# Nanobody variants against cellulose synthase

Target sequence, from cellulose synthase: MSKQKLTILQVVPRGGISKRTNQPWEIHTAQCVLEQETSEGKQILVGTINLPNALKDSAPGDYLAEFALQQSMEGKLEPRIVSLVPFGRPTAKPAANANA

Starting nanobody (VHH): QLQLVESGGGLVQAGGSMRLSCAASGSISNNLMGWHRQAPGKQRELVAAIIGAGTYYDDSVKGRFTISRDNTKNTVYLQMNSLKVEDTAVYYCARQRDFLSRGSYWGQGTQVTVSS

Predicted structure:
Amino acid sequence: MSKQKLTILQVVPRGGISKRTNQPWEIHTAQCVLEQETSEGKQILVGTINLPNALKDSAPGDYLAEFALQQSMEGKLEPRIVSLVPFGRPTAKPAANANA
Amino acid sequence: QLQLVESGGGLVQAGGSMRLSCAASGSISNNLMGWHRQAPGKQRELVAAIIGAGTYYDDSVKGRFTISRDNTKNTVYLQMNSLKVEDTAVYYCARQRDFLSRGSYWGQGTQVTVSS
Repeated sequence: MSKQKLTILQVVPRGGISKRTNQPWEIHTAQCVLEQETSEGKQILVGTINLPNALKDSAPGDYLAEFALQQSMEGKLEPRIVSLVPFGRPTAKPAANANA
Repeated sequence: QLQLVESGGGLVQAGGSMRLSCAASGSISNNLMGWHRQAPGKQRELVAAIIGAGTYYDDSVKGRFTISRDNTKNTVYLQMNSLKVEDTAVYYCARQRDFLSRGSYWGQGTQVTVSS
């Protein structure tokens, strides 16, 4: 499988109590920038993807990501992340109000 | 309707530094903000982006450029160091309307010219 450069900007948890099971649930959505090589050159996609639970604690930073398709409850094929390998050093947050 | 106004561009010698500012007419909190650039004859490209603690930089500027924001002033900055002639472009500030969009609001741009 080809790996693609994925930058995680932040991970946003979302949760609640399931009305069906009366149990807590939580999902983790990564807000990210994906770099793809195409026949017309590098393409930059900005978007979101839900992290599998094993990767929910991924820090913001650059990764080589591997994707697979997963079937949704409605039967649609959707991408999911199957691995994230840190690519270089995670970017330290610049001070937002640093004196300039 | 959100308006974005870039400033701080101009002429600078190679190796120099410059800081661009992007003043927004409204709140930019919780929004993905970015700087793009377009050189003559080339497509507009994403240079840097910021939301929350997260930042993104194009490989061509990583280590030289720094994006930052001041939410109290609704302003985004791009500090550009070690400037090269290939950094010459019109720089645009953008706010993404949502994470499925490439850009929703754009400024008019500020010219950065790097001379050798």

The site lies mainly on the target's strands, where Leu9, Val33 and Val46 offer a nonpolar surface and Lys5, Glu35, Lys42 and Asp62 supply charges. All structures here are models, and the effects on binding are predicted by scoring those models, not measured.

In the starting nanobody, CDR2 places Ile51 against target Leu9 and Gln10, while Gly54 forms a backbone hydrogen bond with that same leucine. Binder Tyr56 rests on target Thr7 and Val33 and hydrogen-bonds to target Glu35. Binder Asp58, Asp59 and Lys62 pair with target Lys42, Lys5 and Asp62, respectively. Leu32 of CDR1 touches target Leu9, and Phe99 of CDR3 lies against target Gln31, Gly47 and Thr48.

Every mutation is in the nanobody, and each variant is compared with the parent sequence, the best design up to that point. Numbering runs sequentially along each chain and follows no antibody scheme.

## The aromatic contacts and their neighbours

What does Gly52Gln/Tyr56Phe do in CDR2?

Result: Predicted binding is reduced. Phenylalanine keeps the ring but lacks the hydroxyl that bonds to target Glu35, while glutamine adds bulk where glycine only grazes target Gln10. Either could matter, and the variant cannot be placed reliably on the target.

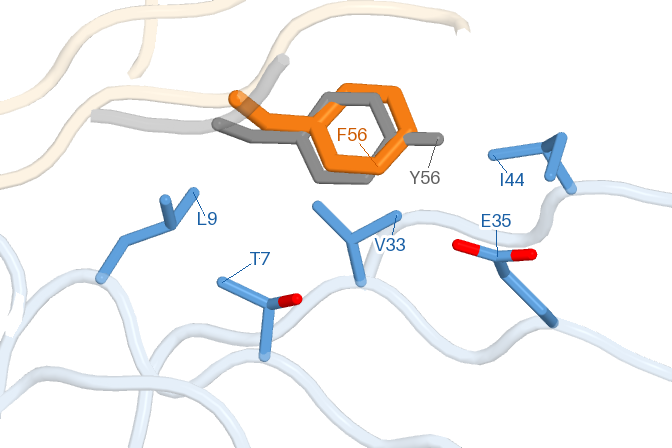
Tyr56Phe near target Thr7, Val33 and Glu35, with the old side chain in gray, the new one in orange and target residues in blue. In every panel, a dashed line is a polar contact in that particular model; the text follows the consensus of the predictions, so the two can differ.

How does Tyr56Arg/Phe99Gln, spanning CDR2 and CDR3, fare?

Result: It scores far below the parent sequence. The mutations remove the ring on target Thr7 and Val33 as well as the ring on target Gln31, Gly47 and Thr48. Flexible polar side chains probably replace those flat surfaces poorly, though no dependable model emerges to show it.

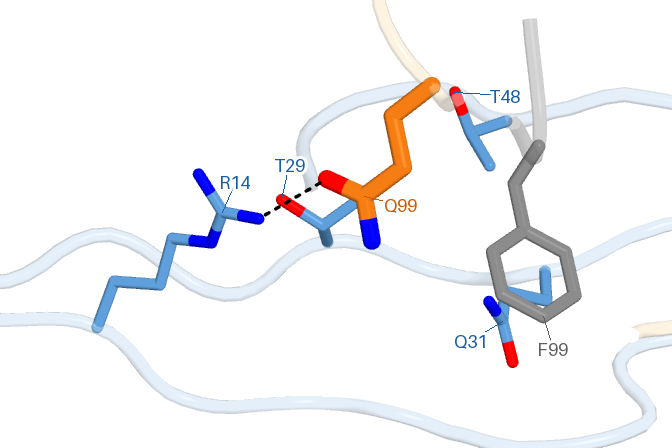
Phe99Gln near target Arg14, Thr29, Gln31 and Thr48, with the old binder overlaid on the new pose.

What happens with Tyr56Leu alone?

Result: The variant is predicted to bind far worse, and its placement is uncertain. Leucine is hydrophobic but has neither a flat ring to lay on target Thr7 and Val33 nor a hydroxyl for target Glu35. Nonpolar character alone seems insufficient here.

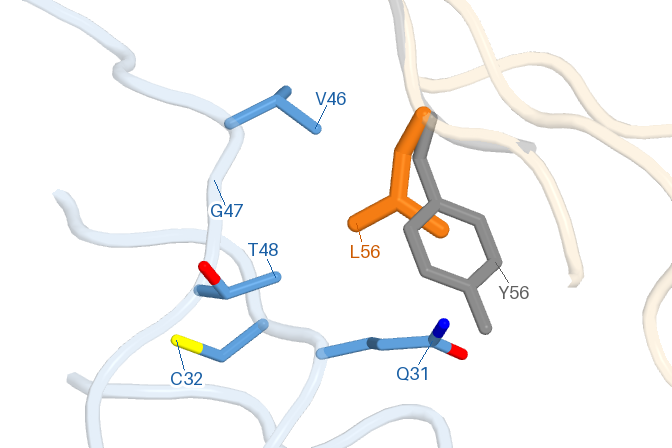
Tyr56Leu near target Gln31, Val46 and Thr48, with the old binder overlaid on the new pose.

What is the effect of Ile51Leu/Leu100Gly, in CDR2 and CDR3?

Result: Predicted binding is greatly improved, and this variant becomes the parent sequence. The binder shifts, with Leu51 keeping isoleucine's contacts on target Leu9 and Gln10 and also reaching target Gln31. Binder Leu100 only brushes target Val46, so glycine gives up little. Moving the branch point of side chain 51 may improve its fit, and glycine may let CDR3 settle, but the two effects cannot be separated.

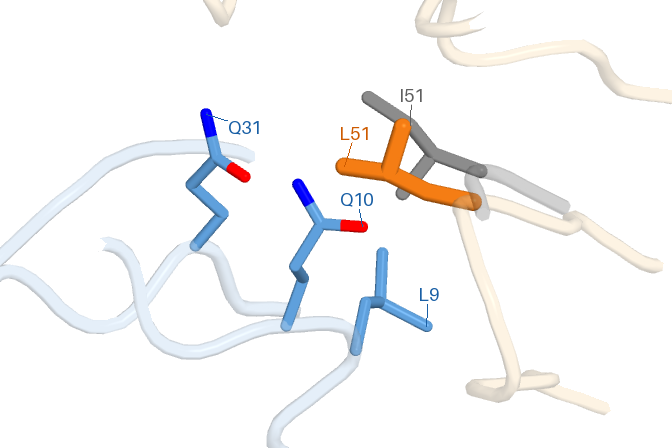
Ile51Leu beside target Leu9, Gln10 and Gln31.

## CDR2 and the surface around target Leu9

How does the calculation treat Leu32Val/Gly54Arg, in CDR1 and CDR2?

Result: The pair is strongly disfavored. Binder Val32 sits more firmly on target Leu9 than leucine does, and Arg54 touches target Leu9 and Pro60, but glycine's backbone hydrogen bond is gone. The binder moves, gaining contacts with target Ile44 and Val12 while losing its salt bridges to target Lys5 and Asp62. The added packing apparently fails to repay those losses.

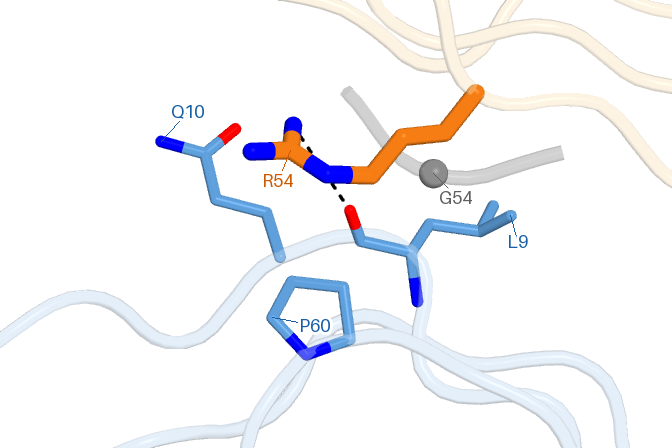
Gly54Arg beside target Leu9, Gln10 and Pro60.

What about Gly54Trp by itself?

Result: Predicted binding is sharply reduced. The nanobody adopts a different pose, with tryptophan against target Leu9 and Val33 and no backbone hydrogen bond from position 54. That bond requires the main chains to approach closely, which a large side chain may prevent.

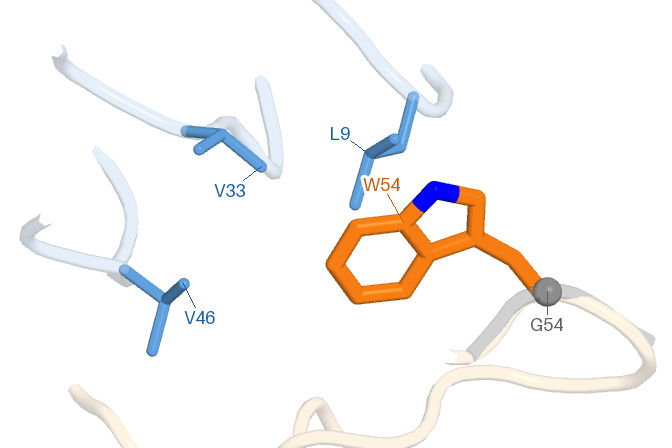
Gly54Trp near target Leu9, Val33 and Val46, with the old binder overlaid on the new pose.

What does Ala53Trp do at the adjacent CDR2 position?

Result: Predicted binding is essentially unchanged, and the mutation is not carried forward. Alanine hardly reaches target Leu9 and Lys93, whereas tryptophan lies against target Pro60 and the stretch from Thr91 to Pro94. There is room for bulk, but the extra contact brings no clear gain, perhaps because this stretch near the chain's end is flexible.

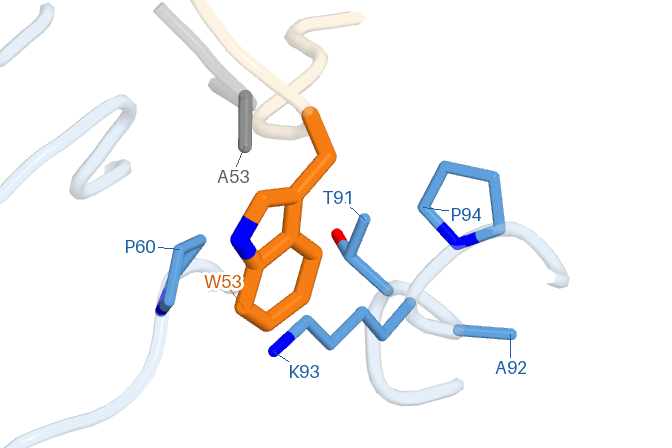
Ala53Trp with target Pro60, Thr91, Ala92, Lys93 and Pro94.

Where does the CDR2 pair Tyr56Asn/Asp58Phe rank?

Result: It scores far below the parent sequence, with no trustworthy bound arrangement. Asparagine is probably too short to reproduce tyrosine's contacts with target Thr7, Val33 and Glu35. Phenylalanine, being uncharged, cannot replace aspartate's salt bridge to target Lys42.

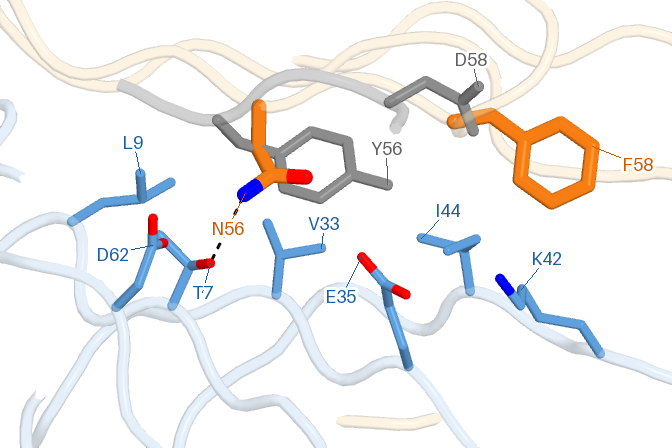
Tyr56Asn/Asp58Phe with target Thr7, Val33, Glu35 and Lys42.

How does Gly54Val compare with the parent sequence?

Result: It is predicted to bind much worse, and the model does not settle on a placement. Valine branches close to the main chain and disfavors many backbone angles open to glycine. It may therefore distort the turn that hydrogen-bonds to target Leu9.

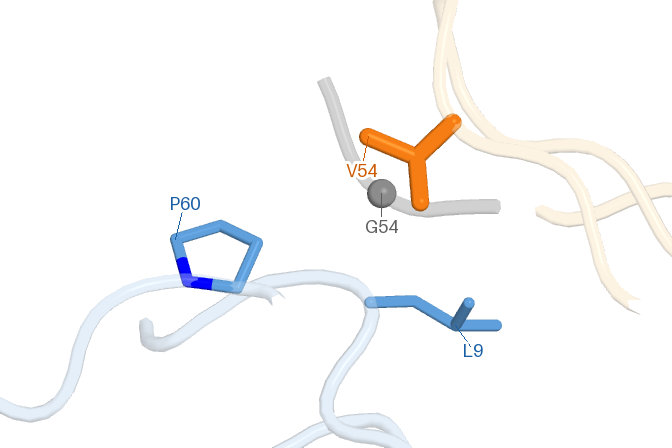
Gly54Val beside target Leu9 and Pro60.

What follows from Leu51Ile/Gly54Arg, both in CDR2?

Result: The calculation strongly disfavors it. Position 51 returns to isoleucine, which does not pack against target Gln31 in the starting design, and arginine replaces the glycine bonded to target Leu9. The modelled complex is too uncertain to show which contacts survive.

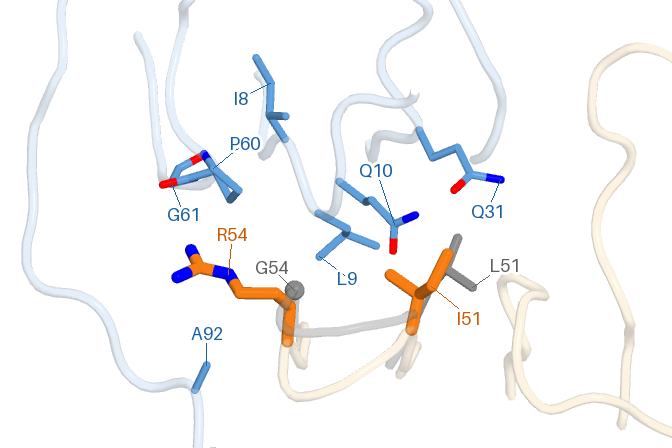
Leu51Ile/Gly54Arg with target Leu9, Gln10, Gln31 and Pro60.

And the CDR2 combination Gly54Val/Asp58Tyr?

Result: Predicted binding is greatly reduced, with no reliable pose. Tyrosine removes the charge that pairs with target Lys42. However, Gly54Val alone already causes a large drop, so this variant says little about position 58 itself.

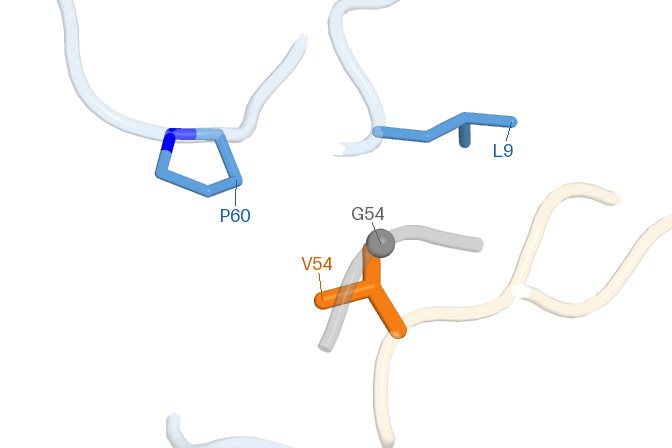
Gly54Val in the double variant, with target Leu9 and Pro60.

What happens when CDR2 carries Gly52Tyr/Tyr56Ser?

Result: The variant scores far lower, and its position on the target is doubtful. Serine keeps a hydroxyl but lacks the ring that covers target Val33 and carries that hydroxyl out to target Glu35. Tyrosine at position 52 may also crowd the loop near target Gln10.

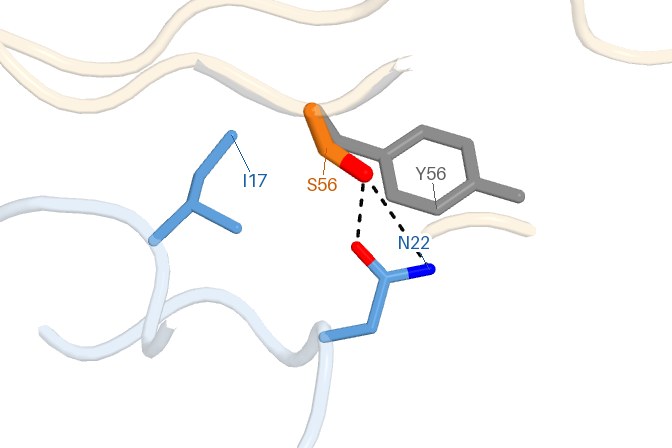
Tyr56Ser near target Ile17 and Asn22, with the old binder overlaid on the new pose.

## CDR3 and CDR2 across the strand face

What does Gly103Trp do in CDR3?

Result: Predicted binding is improved, and Trp103 joins Leu51 and Gly100 in the parent sequence. Neither glycine nor tryptophan at this position touches the target consistently, so direct contacts do not explain the gain. Binder Leu32 now packs against target Val46, which suggests an indirect effect on how the loops sit.

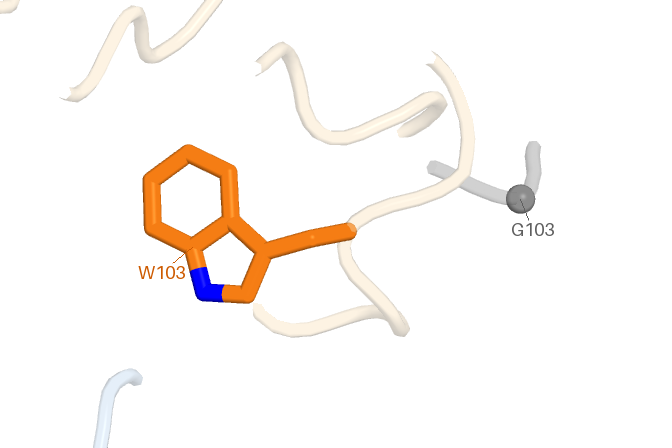
Gly103Trp, with the old binder overlaid on the new pose and no target residue near enough to draw.

How does the CDR3 pair Phe99Arg/Gly100Asp fare?

Result: It is predicted to bind worse. In the parent sequence, Phe99 nestles among target Leu9, Gln31, Cys32, Val46, Gly47 and Thr48, while Gly100 skims target Val46. Neither charged replacement holds a contact, the binder shifts, and its Leu32 leaves target Val46. Loss of the ring is a plausible cause, although the aspartate may contribute.

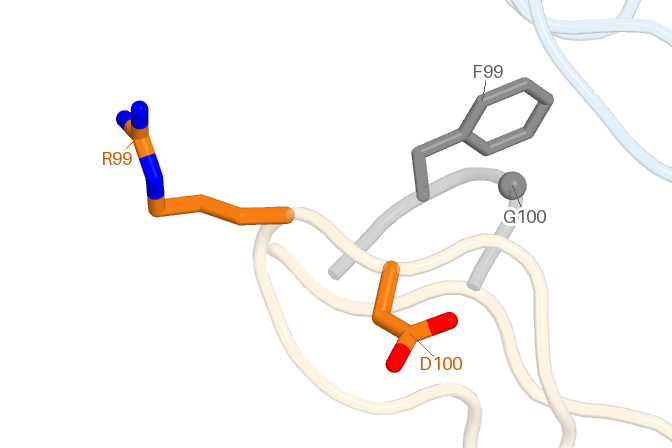
Phe99Arg/Gly100Asp, with the old binder overlaid on the new pose and no target residue near enough to draw.

What is the effect of Tyr56Arg/Gln96Ile, in CDR2 and CDR3?

Result: This variant scores far below the parent sequence. Its contacts look reasonable and do not readily explain so large a drop. Binder Arg56 touches target Thr7 and Val33, hydrogen-bonds to that threonine and forms a salt bridge with target Glu35, while Ile96 firms up a glancing contact with target Val46. Tyrosine's packing on target Glu35 and Ile44 is lost, however, and confining a flexible, charged side chain may cost more than the salt bridge returns.

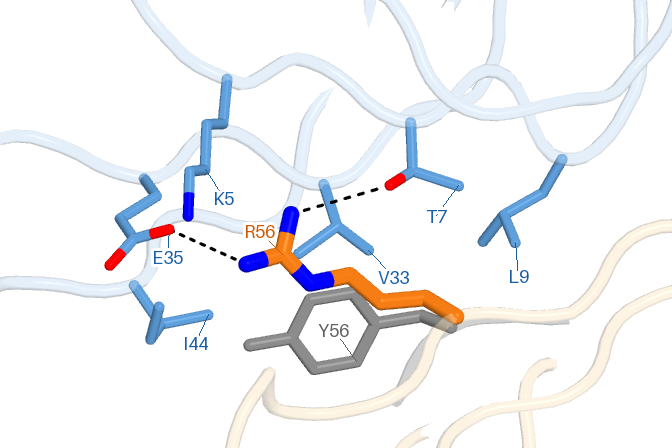
Tyr56Arg among target Thr7, Val33, Glu35 and Ile44.

Where does Gly54Leu/Gly100Met, in the same two loops, rank?

Result: It is heavily disfavored by the calculation and yields no convincing complex. Side chains now occupy the turn bonded to target Leu9 and the position skirting target Val46. The other substitutions at position 54 suggest that leucine could account for the drop, leaving methionine's role unknown.

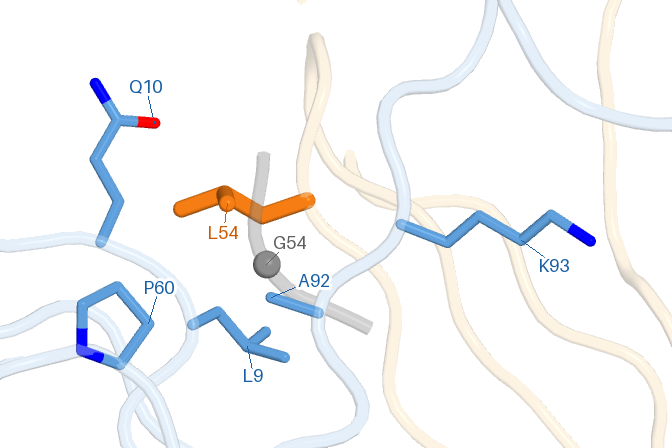
Gly54Leu near target Leu9, Gln10, Pro60 and Lys93.

What does Gly54Arg do on its own?

Result: Predicted binding is greatly reduced. Arginine lies against target Leu9, Pro60 and Gly61, but the backbone hydrogen bond disappears and the binder shifts. Its Leu32 trades target Val46 for target Leu9 and Gln31, its Leu51 loses target Gln31, and its Lys62 parts from target Asp62. A side chain at position 54 thus seems to disturb contacts well beyond its own turn.

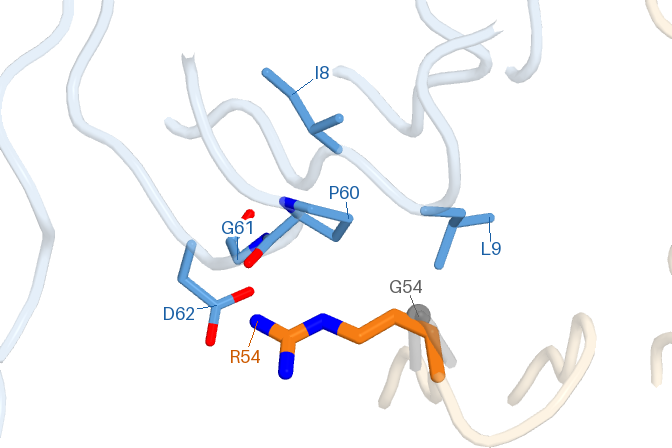
Gly54Arg with target Leu9, Pro60, Gly61 and Asp62.

## The whole interface

The best design of the series is Ile51Leu/Leu100Gly/Gly103Trp. It is predicted to bind far better than the starting nanobody, and its interface is modelled with moderate confidence.

Final sequence: QLQLVESGGGLVQAGGSMRLSCAASGSISNNLMGWHRQAPGKQRELVAAILGAGTYYDDSVKGRFTISRDNTKNTVYLQMNSLKVEDTAVYYCARQRDFGSRWSYWGQGTQVTVSS

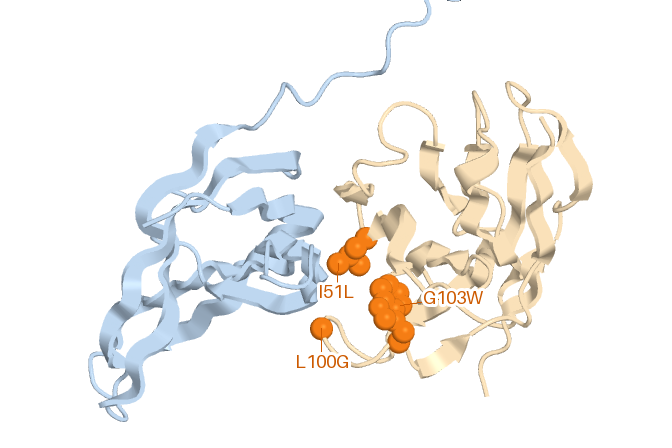
The final complex, with the target in pale blue, the binder in pale orange and side chains that differ from the start as orange spheres.

What does this target want from a binder?

The predictions most clearly favor glycine at binder position 54, whose backbone bonds to target Leu9, and tyrosine at 56, which combines a ring on target Thr7, Val33 and Ile44 with a hydrogen bond to target Glu35. Paired mutations also support phenylalanine at 99 for the patch around target Gln31 and Val46, and leucine at 51 together with glycine at 100. Tryptophan at 103 is favored without a steady contact of its own.

The best-scoring design keeps the salt bridges from binder Asp58, Asp59 and Lys62 to target Lys42, Lys5 and Asp62, though none is tested in isolation. Bulk at binder position 53 is tolerated without predicted benefit. The calculations argue against adding a side chain at 54, replacing Tyr56, or exchanging Phe99 for a polar or charged residue. At positions 54 and 56, even replacements that make new contacts are predicted to bind far worse.